# Fitting a nanobody to the strands of a Rieske domain

How can a binder cover exposed hydrophobic side chains while also satisfying the charged groups and backbone around them? This site on a Rieske domain-containing protein from Cyprinoidei poses that problem: its strands display aromatic and aliphatic residues, bordered by arginine, lysine and aspartate.

Target sequence: MDEKKPSRLYFIGKKEDLIQAKRMTVTLDGRDILIIYHQRTFHAMDLQCYHAGSSLETGDIEEINNKHCIVCPKHKYKITLAEGEGIYKAKNPMEEDSTLRWYSKGIKQRVHEVTEVDEDIFVTLSNCPGWIESDYYQTETGRAELKKEQESKDGEADVNADEDF

Starting nanobody (VHH): EVQLVESGGGLVQPGGSLRLSCAASGFTFRLFYMSWVRQAPGKGLEWVATINPEGDETDYVDSVKGRFTISRDNAKKSLYLQMNSLRAEDTAVYYCAAISGDDTRAVSNIAYRGQGTLVTVSS

Here is the predicted structure of the unmutated complex.
């Protein structure tokens, strides 16, 4: 008879330190995690955006339909903090009015649980079964793809550069 | 304020035994992976042993397996290291450590560390 082992609590830091930092990145069990403090709430999700693996660390937070979303800095994908839903604006081709509306692509970014005990903040990695698209950039293949893209861009000359010469 | 206070070190002959203790405060001890790490004279930190929050999973560096036993008492917020069959190469300052990262064998994932207690194994 198999019984699931309880998920590990990873200590992240003291509450006051994380509130001051507002954002923190950490690697837990080989996953890169972004921790966000916003409006008195802690959130945790995969660091690399599901779309193309860009870091979400510097993404702005916007309110859309009463949900807080982080915006990928590079491609401006909107991801709900609480659920990891991909949100986009489009016209409904079945409607006569061409009004832009917000739609959901479903869960695209894996979110993780934040637990506060007294002044200590912990994260539990999601044990939700099934593939979520942000998982790709936590694999060796996805990380290798990001490294190749980064090396390609670092090798390009820049007119205004303090680049290595 | 986080505190980890080690005690129980001293001078002991080869083959002897010592029991180290660590008193913890200022953090939620029962939820942390806890380790002992040591530093021999002129060397860097070496991981020795780790115990999970529940106290039912332990791990040891190969050189101390079968001789050292890590344990904890969550009600007393205390961590212990029973050291038997001590050898000269066990001479070091021993530190109680609370782990923040995923690699419980690494010394780089220490959130908190005490001031240490000296263990000297010599004739």
């Amino acid at each position: 008879m198999d019984e699931k082992k309880p998920s590990r609590l990873y200590f992240i830091g003291k509450k006051e330190d994380l509130i001051q930092a507002k954002r923190m990145t950490v690697t837990l069990d080989g996953r890169d995690i972004l921790i966000i403090y916003h409006q008195r709430t802690f959130h945790a999700m995969d660091l690399q955006c599901y779309h193309a693996g860009s870091s979400l660390e510097t993404g702005d937070i916007e309110e859309i339909n009463n949900k807080h979303c982080i915006v990928c800095p590079k491609h401006k994908y909107k991801i709900t903090l609480a659920e990891g839903e991909g949100i986009y604006k489009a016209k409904n081709p079945m409607e006569e009015d061409s009004t832009l509306r917000w739609y959901s692509k479903g869960i695209k970014q894996r979110v993780h649980e934040v637990t506060e005990v007294d002044e200590d903040i912990f994260v539990t990695l999601s044990n939700c079964p099934g593939w979520i698209e942000s998982d790709y950039y936590q694999t060796e293949t996805g990380r290798a793809e990001l490294k190749k893209e980064q090396e390609s861009k670092d090798g390009e000359a820049d007119v205004n550069a303090d680049e290595d010469f | 304020e986080v505190q980890l206070v080690e005690s129980g070190g001293g001078l002991v002959q080869p083959g002897g035994s010592l029991r180290l203790s660590c008193a913890a405060s200022g953090f939620t001890f029962r939820l942390f992976y806890m380790s002992w790490v040591r530093q021999a004279p002129g060397k860097g930190l070496e991981w020795v042993a780790t115990i999970n929050p529940e106290g039912d999973e332990t791990d040891y560096v190969d050189s101390v397996k079968g001789r050292f036993t890590i344990s904890r008492d969550n009600a007393k917020k205390s961590l212990y290291l029973q050291m038997n069959s001590l050898r000269a190469e066990d001479t070091a300052v021993y530190y109680c450590a609370a782990i923040s990262g995923d690699d419980t064998r690494a010394v780089s994932n220490i959130a908190y560390r005490g001031q240490g207690t000296l263990v000297t194994v010599s004739s």

Nothing here is measured in a laboratory; every structure and outcome is a computed prediction. Residues are numbered sequentially along each chain, without an antibody numbering scheme. All edits are in the binder and are made to the parent, meaning the best design so far.

## Around the target's Arg8 and Phe11

Design 1. Binder Leu31 lies against target Leu9, Val117 and Phe122, Tyr33 against target Arg8, and Ser100 against target Phe11. Does Leu31Tyr+Tyr33Asp+Ser100Trp enhance predicted affinity over the parent?

Result: No, predicted affinity is diminished, and the binder cannot be placed reliably. Two larger rings may crowd the surface, but no single edit can be blamed.

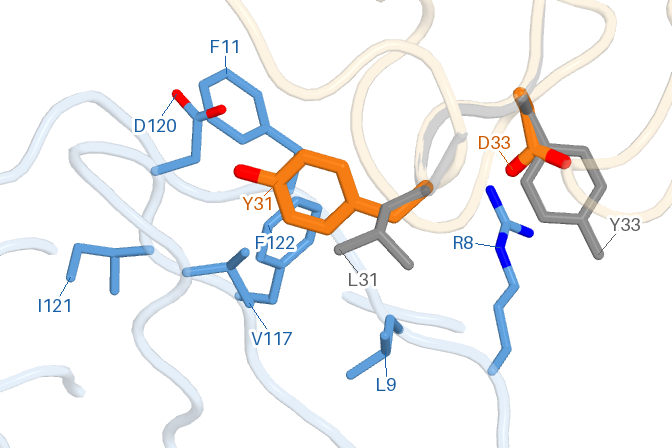
Leu31Tyr and Tyr33Asp are laid onto the parent's pose near target Arg8, Leu9 and Phe122, with old side chains gray, new ones orange and target residues blue. In every panel, a dashed line is a polar contact in that particular model; the description keeps to bonds found in a majority of the models.

Design 2. Binder Gly101 hydrogen-bonds through its backbone to target Arg8. What does Gly101Ser do to the interaction?

Result: It loosens the modelled interaction and leaves the binding mode uncertain. Glycine needs little room and permits unusual backbone angles, either of which could matter here.

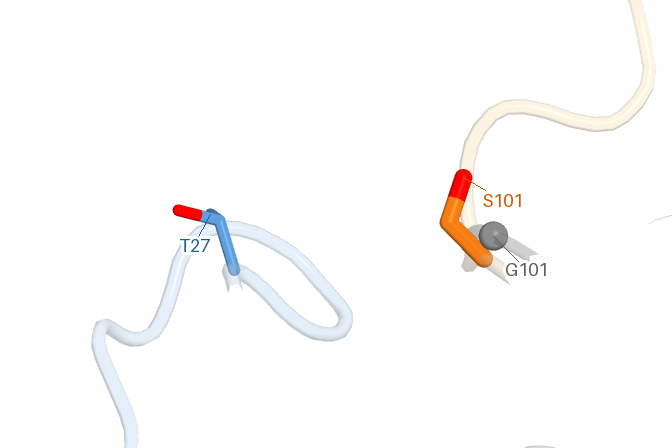
Gly101Ser is shown with target Thr27.

Design 3. Gly101Asp puts an acid in place of that same glycine, the partner of target Arg8. Would this be a stronger or a weaker candidate?

Result: Weaker, by prediction, with no dependable pose to support a salt bridge. Since serine also loses, the position probably needs glycine's size or flexibility.

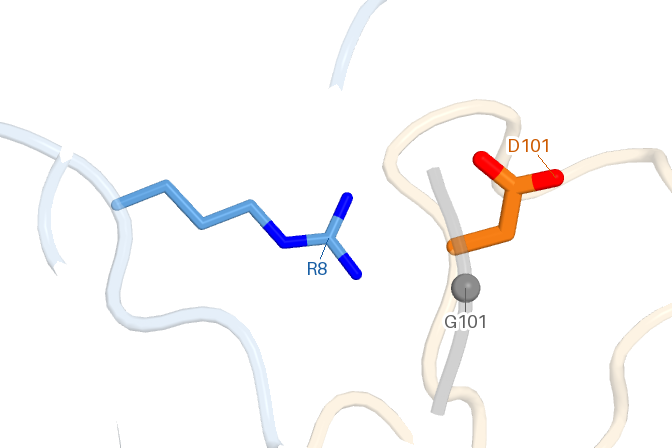
Gly101Asp is shown with target Arg8.

Design 4. Binder Tyr112 rests against target Phe11. Is it true that Tyr112Asp would leave binding unaffected?

Result: No, predicted binding drops, and the complex is poorly defined. A short carboxylate is presumably a poor substitute for a ring beside phenylalanine.

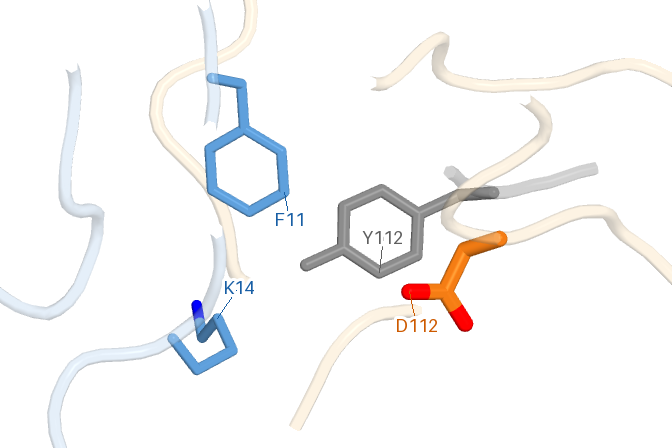
Tyr112Asp appears with target Phe11 and Lys14.

Design 5. Binder Glu57 forms a salt bridge with target Lys5. Does Glu57Arg enhance predicted affinity?

Result: No, computed affinity is diminished, and no trustworthy pose emerges. Reversing the charge likely turns attraction to the lysine into repulsion.

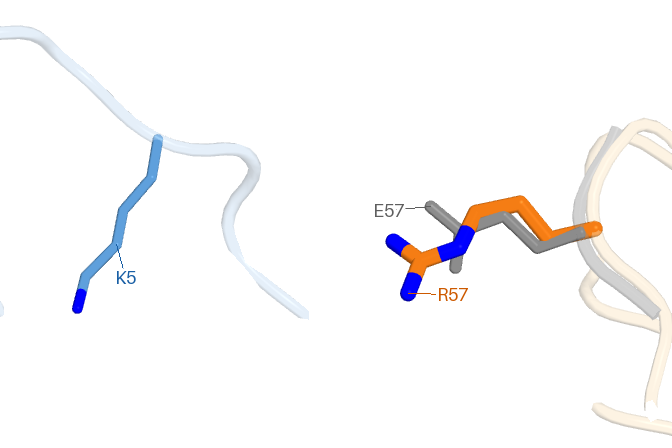
Glu57Arg appears with target Lys5.

## The CDR1 side of the interface

Design 6. Binder Tyr33 leans on target Arg8. What does Tyr33Val do to the interaction?

Result: It loosens the predicted interaction, leaving the new contacts uncertain. An aromatic ring offers arginine a broad face, which valine probably cannot replace.

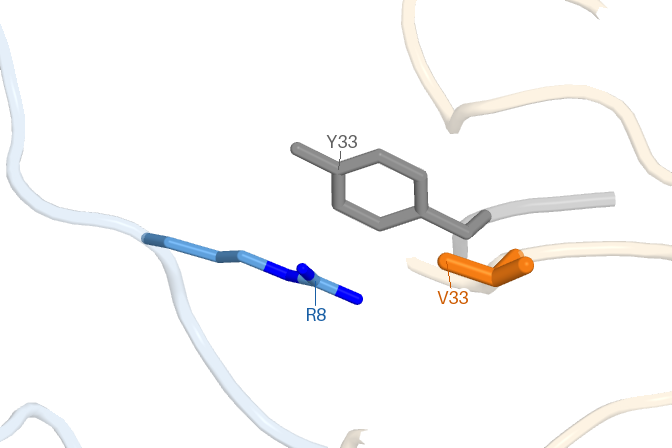
Tyr33Val is drawn with target Arg8.

Design 7. Binder Leu31 meets the hydrophobic patch of target Leu9, Val117 and Phe122. Would Leu31Ile make a stronger or a weaker candidate?

Result: Weaker, the prediction suggests, and without a reliable placement. Isoleucine is similarly hydrophobic but branches nearer the backbone, so shape appears to matter.

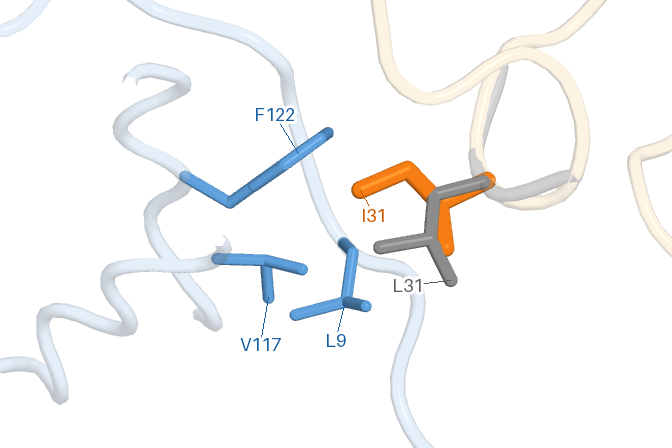
Leu31Ile is laid onto the parent's pose beside target Leu9, Val117 and Phe122.

Design 8. Binder Phe27 only grazes target Lys14 and Asp120. Would Phe27Tyr leave binding unaffected?

Result: No, binding is expected to drop, and the pose becomes doubtful. Such slight contacts do not explain the loss; the added hydroxyl might disturb the loop's own packing.

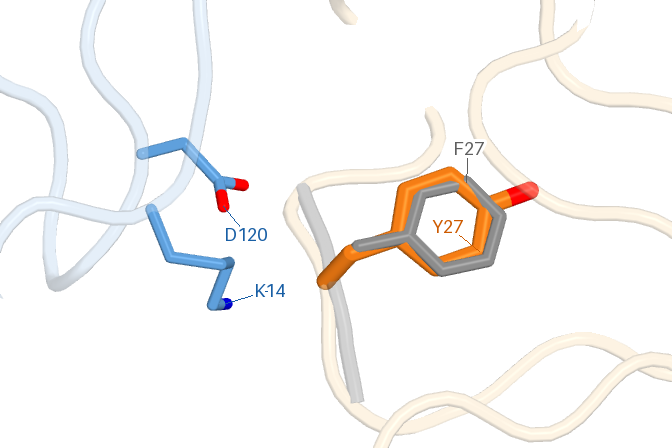
Phe27Tyr is drawn with target Lys14 and Asp120.

## CDR3 and the neighbouring loops

Design 9. Binder Glu57 pairs with target Lys5, and Ser100 touches target Phe11. Binder Asp102 contacts target Tyr10, Leu28 and Asp29, with hydrogen bonds to Arg8 and the Asp29 backbone. Does Glu57Ser+Ser100Ala+Asp102Thr enhance predicted affinity?

Result: No, it is diminished in the prediction, which settles on no convincing complex. Losing the salt bridge could contribute, though the edits are not separated.

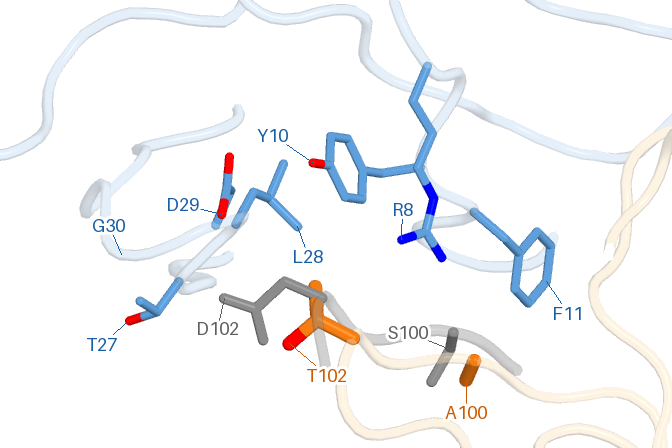
Asp102Thr and Ser100Ala appear with target Arg8, Tyr10, Phe11, Leu28 and Asp29.

Design 10. Binder Ile99 makes only glancing contact with target Phe11. What does Ile99Pro do to the interaction?

Result: It greatly tightens the predicted interaction, and this design becomes the parent. Proline hardly touches target Phe11 either, but contacts change elsewhere. Binder Tyr112 now reaches target Lys14 and hydrogen-bonds to Asp120. Binder Thr28 switches its hydrogen bonding from target Asp120 to Asp118, while Gly26 loses its bond to target Lys14. Proline restricts the backbone, so it may hold CDR3 in a shape that seats the binder better.

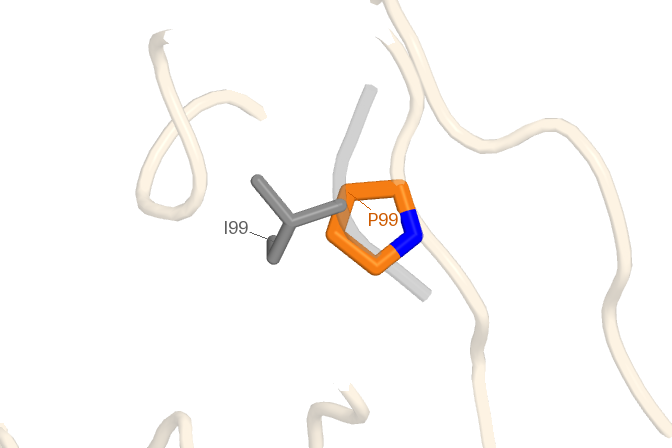
Ile99Pro is shown alone, with no target residue close enough to draw.

Design 11. Binder Tyr33 touches target Arg8, Ala111 touches target Phe11, and binder Asp56 has no consistent partner. Would Tyr33Ala+Asp56Gly+Ala111Leu be a stronger or a weaker candidate?

Result: Far weaker, by prediction, with no credible placement. Removing the tyrosine ring echoes design 6, and leucine may crowd target Phe11, but their shares are unknown.

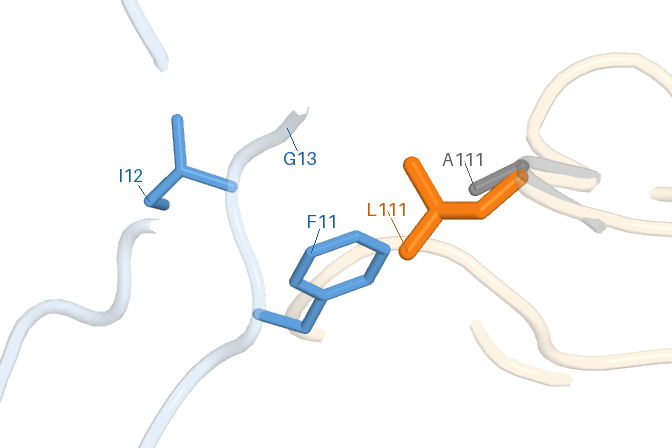
Ala111Leu is laid onto the parent's pose near target Phe11, Ile12 and Gly13.

Design 12. Binder Phe32 sits against target Phe11, Asp120 and Phe122. Is it true that Phe32Ile would leave binding unaffected?

Result: No, predicted binding drops. Isoleucine still touches both rings but no longer the aspartate. Binder Ala111 leaves target Phe11, and the hydrogen bonds gained in design 10 disappear. In exchange, binder Val2 and Gly26 engage target Lys14, and the Thr28 backbone bonds to target Asp120. The smaller side chain seems to seat the binder less favorably.

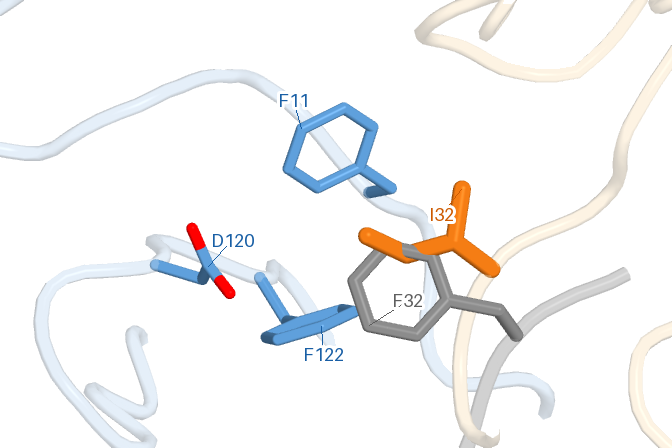
Phe32Ile is shown with target Phe11, Asp120 and Phe122.

Design 13. Binder Thr28 touches target Val117 and hydrogen-bonds to Asp118. Binder Phe32 contacts target Phe11, Asp120 and Phe122, while Tyr112 meets target Phe11 and Lys14 and bonds to Asp120. Does Thr28Asp+Phe32Ile+Tyr112Phe enhance predicted affinity?

Result: No, modelled affinity is greatly diminished, and the pose is unresolved. Phe32Ile is already costly alone; placing an acid near target aspartates and removing the tyrosine hydroxyl plausibly add to the damage.

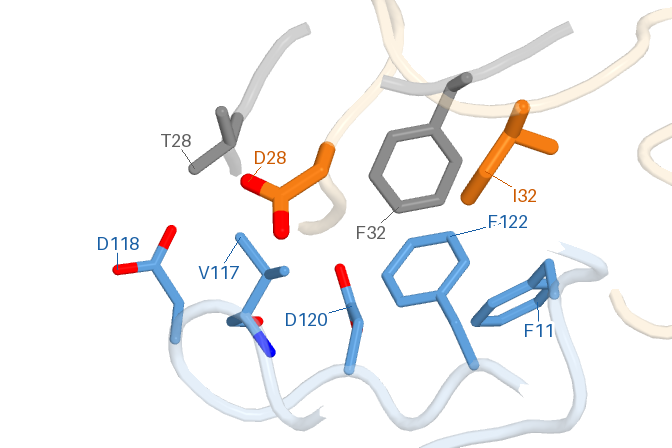
Phe32Ile and Thr28Asp appear with target Phe11, Val117, Asp118, Asp120 and Phe122.

Design 14. Binder Phe32 still touches target Phe11, Asp120 and Phe122, and Ser100 touches target Phe11. Binder Asp102 lies against target Tyr10 and Leu28 and bonds to the Asp29 backbone. What does Phe32Ile+Ser100Ala+Asp102Ser do to the interaction?

Result: It tightens the predicted interaction, and all three edits join Pro99 in the parent. Ser102 keeps those aspartate contacts and adds hydrogen bonds to the target Thr27 backbone, through both its own backbone and its side chain. Ala100 now meets target Ile12, while Ile32 and the surrounding contacts change as in design 12. Because Phe32Ile alone loses, the gain probably depends on one or both CDR3 edits. A small, neutral serine may approach the strand near target Asp29 more easily than an acid.

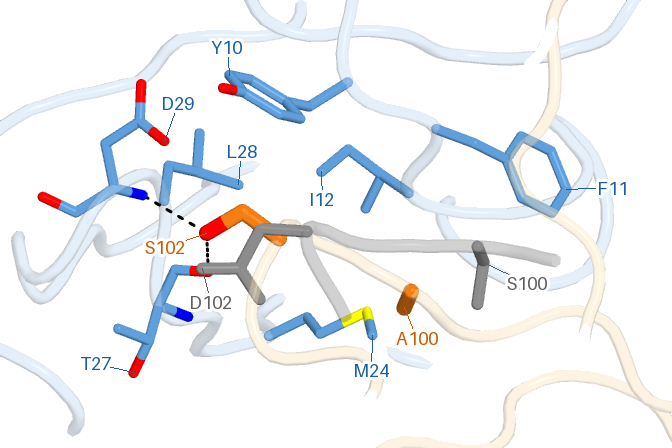
Asp102Ser and Ser100Ala are drawn with target Tyr10, Phe11, Ile12, Thr27, Leu28 and Asp29.

## The rim near the target's Asp29 and Lys14

Design 15. Binder Phe27 brushes target Phe11, Lys14 and Asp120, and Glu54 forms a salt bridge with target Arg8. Binder Ser102 bonds to the target backbone at Thr27 and Asp29. Would Phe27His+Glu54Gln+Ser102Glu be a stronger or a weaker candidate?

Result: Weaker, it seems from the prediction, and the pose shifts. His27 hydrogen-bonds to target Asp118, but Gln54 has no lasting contact, and binder Val2 and Gly26 release target Lys14. Glu102 loses the bonds to target Thr27 and brings negative charge close to Asp29. Lost attraction and added repulsion may outweigh the new contacts.

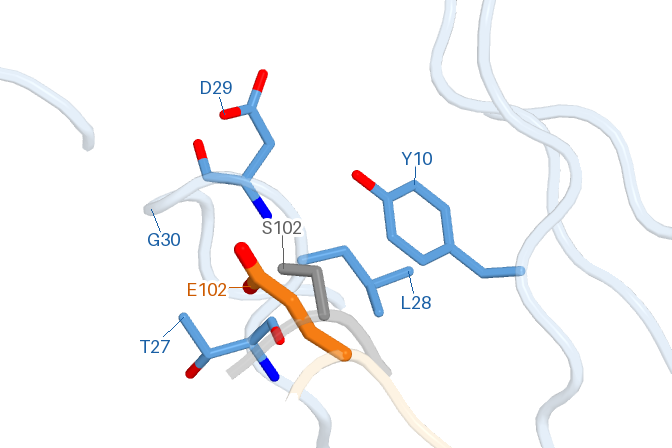
Ser102Glu is shown with target Tyr10, Thr27, Leu28 and Asp29.

Design 16. Binder Leu31 touches target Val117 and Phe122, Ile32 touches target Phe11 and Phe122, and Ser102 holds the target backbone. Would Leu31Phe+Ile32Phe+Ser102Thr leave binding unaffected?

Result: No, computed binding drops sharply, and no reliable arrangement remains. Phenylalanine is accommodated at binder position 32 in earlier parents, so extra bulk at 31 or 102 is the likelier cause.

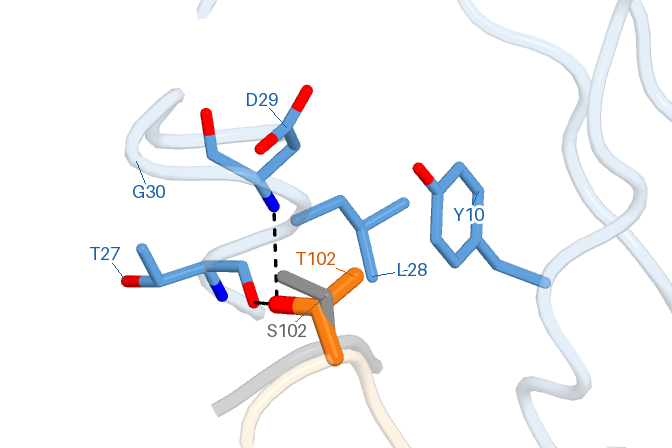
Ser102Thr appears with target Tyr10, Thr27, Leu28 and Asp29.

Design 17. The binder's Gly26 backbone bonds to target Lys14, Pro99 skims target Phe11, and Ser102 bonds to target Thr27 and Asp29. Does Gly26Ser+Pro99Tyr+Ser102Lys enhance predicted affinity?

Result: No, predicted affinity is diminished. Ser26 keeps the backbone bond, Tyr99 scarcely reaches the target, and binder Phe27 settles against target Phe11 and Lys14. Lys102 gains a salt bridge with target Asp29 but gives up serine's hydrogen bonds. The charge pair apparently cannot make up for losing those bonds, the proline, or both.

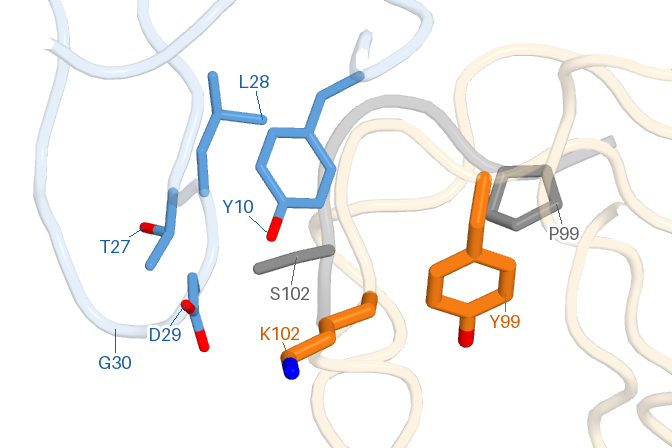
Ser102Lys and Pro99Tyr are drawn with target Tyr10, Thr27, Leu28 and Asp29.

Design 18. Binder Leu31 covers target Val117 and Phe122, and Tyr33 engages target Arg8 and Tyr10. Binder Tyr112 lies along target Phe11, Gly13 and Lys14, hydrogen-bonding to Asp17 and the Lys14 backbone. What does Leu31Arg+Tyr33Asn+Tyr112Lys do to the interaction?

Result: It greatly loosens the modelled interaction, leaving the binder's position uncertain. Removing two rings and putting a charge on the hydrophobic patch probably undoes much of the packing.

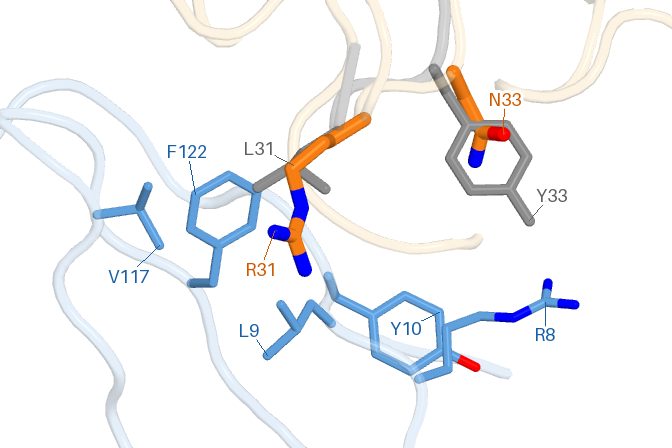
Leu31Arg and Tyr33Asn appear with target Arg8, Leu9, Tyr10, Val117 and Phe122.

## The interface as a whole

Design 14 is the best overall, carrying Phe32Ile+Ile99Pro+Ser100Ala+Asp102Ser. Its predicted binding is far better than the start's, and its interface is confidently modelled.

Final sequence: EVQLVESGGGLVQPGGSLRLSCAASGFTFRLIYMSWVRQAPGKGLEWVATINPEGDETDYVDSVKGRFTISRDNAKKSLYLQMNSLRAEDTAVYYCAAPAGSDTRAVSNIAYRGQGTLVTVSS

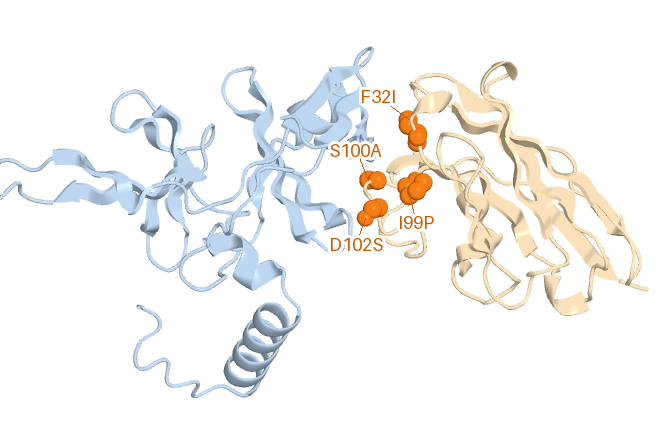
The final complex shows the target in pale blue and the binder in pale orange, with side chains that differ from the start as orange spheres.

The predictions favor closely fitted hydrophobic side chains over target Phe11, Val117 and Phe122: leucine at binder position 31, and phenylalanine or isoleucine at 32, with isoleucine succeeding only alongside Ala100 and Ser102. They favor tyrosines at 33 and 112, which combine packing with hydrogen bonding, and glutamates on the side facing target Lys5 and Arg8. Binder Gly26 and Thr28 add hydrogen bonds to target Lys14 and Asp120.

In CDR3, they favor proline at 99, the only edit that improves a design by itself, followed by small residues. Ala100, Gly101 and Ser102 lie close enough for the last two to pair backbone to backbone with target Phe11 and Thr27.

They disfavor replacing Gly101, removing either tyrosine ring, reversing the charge at 57, and even the conservative Leu31Ile and Phe27Tyr. Larger or charged residues at 102 also look unfavorable, although that evidence comes only from combined edits.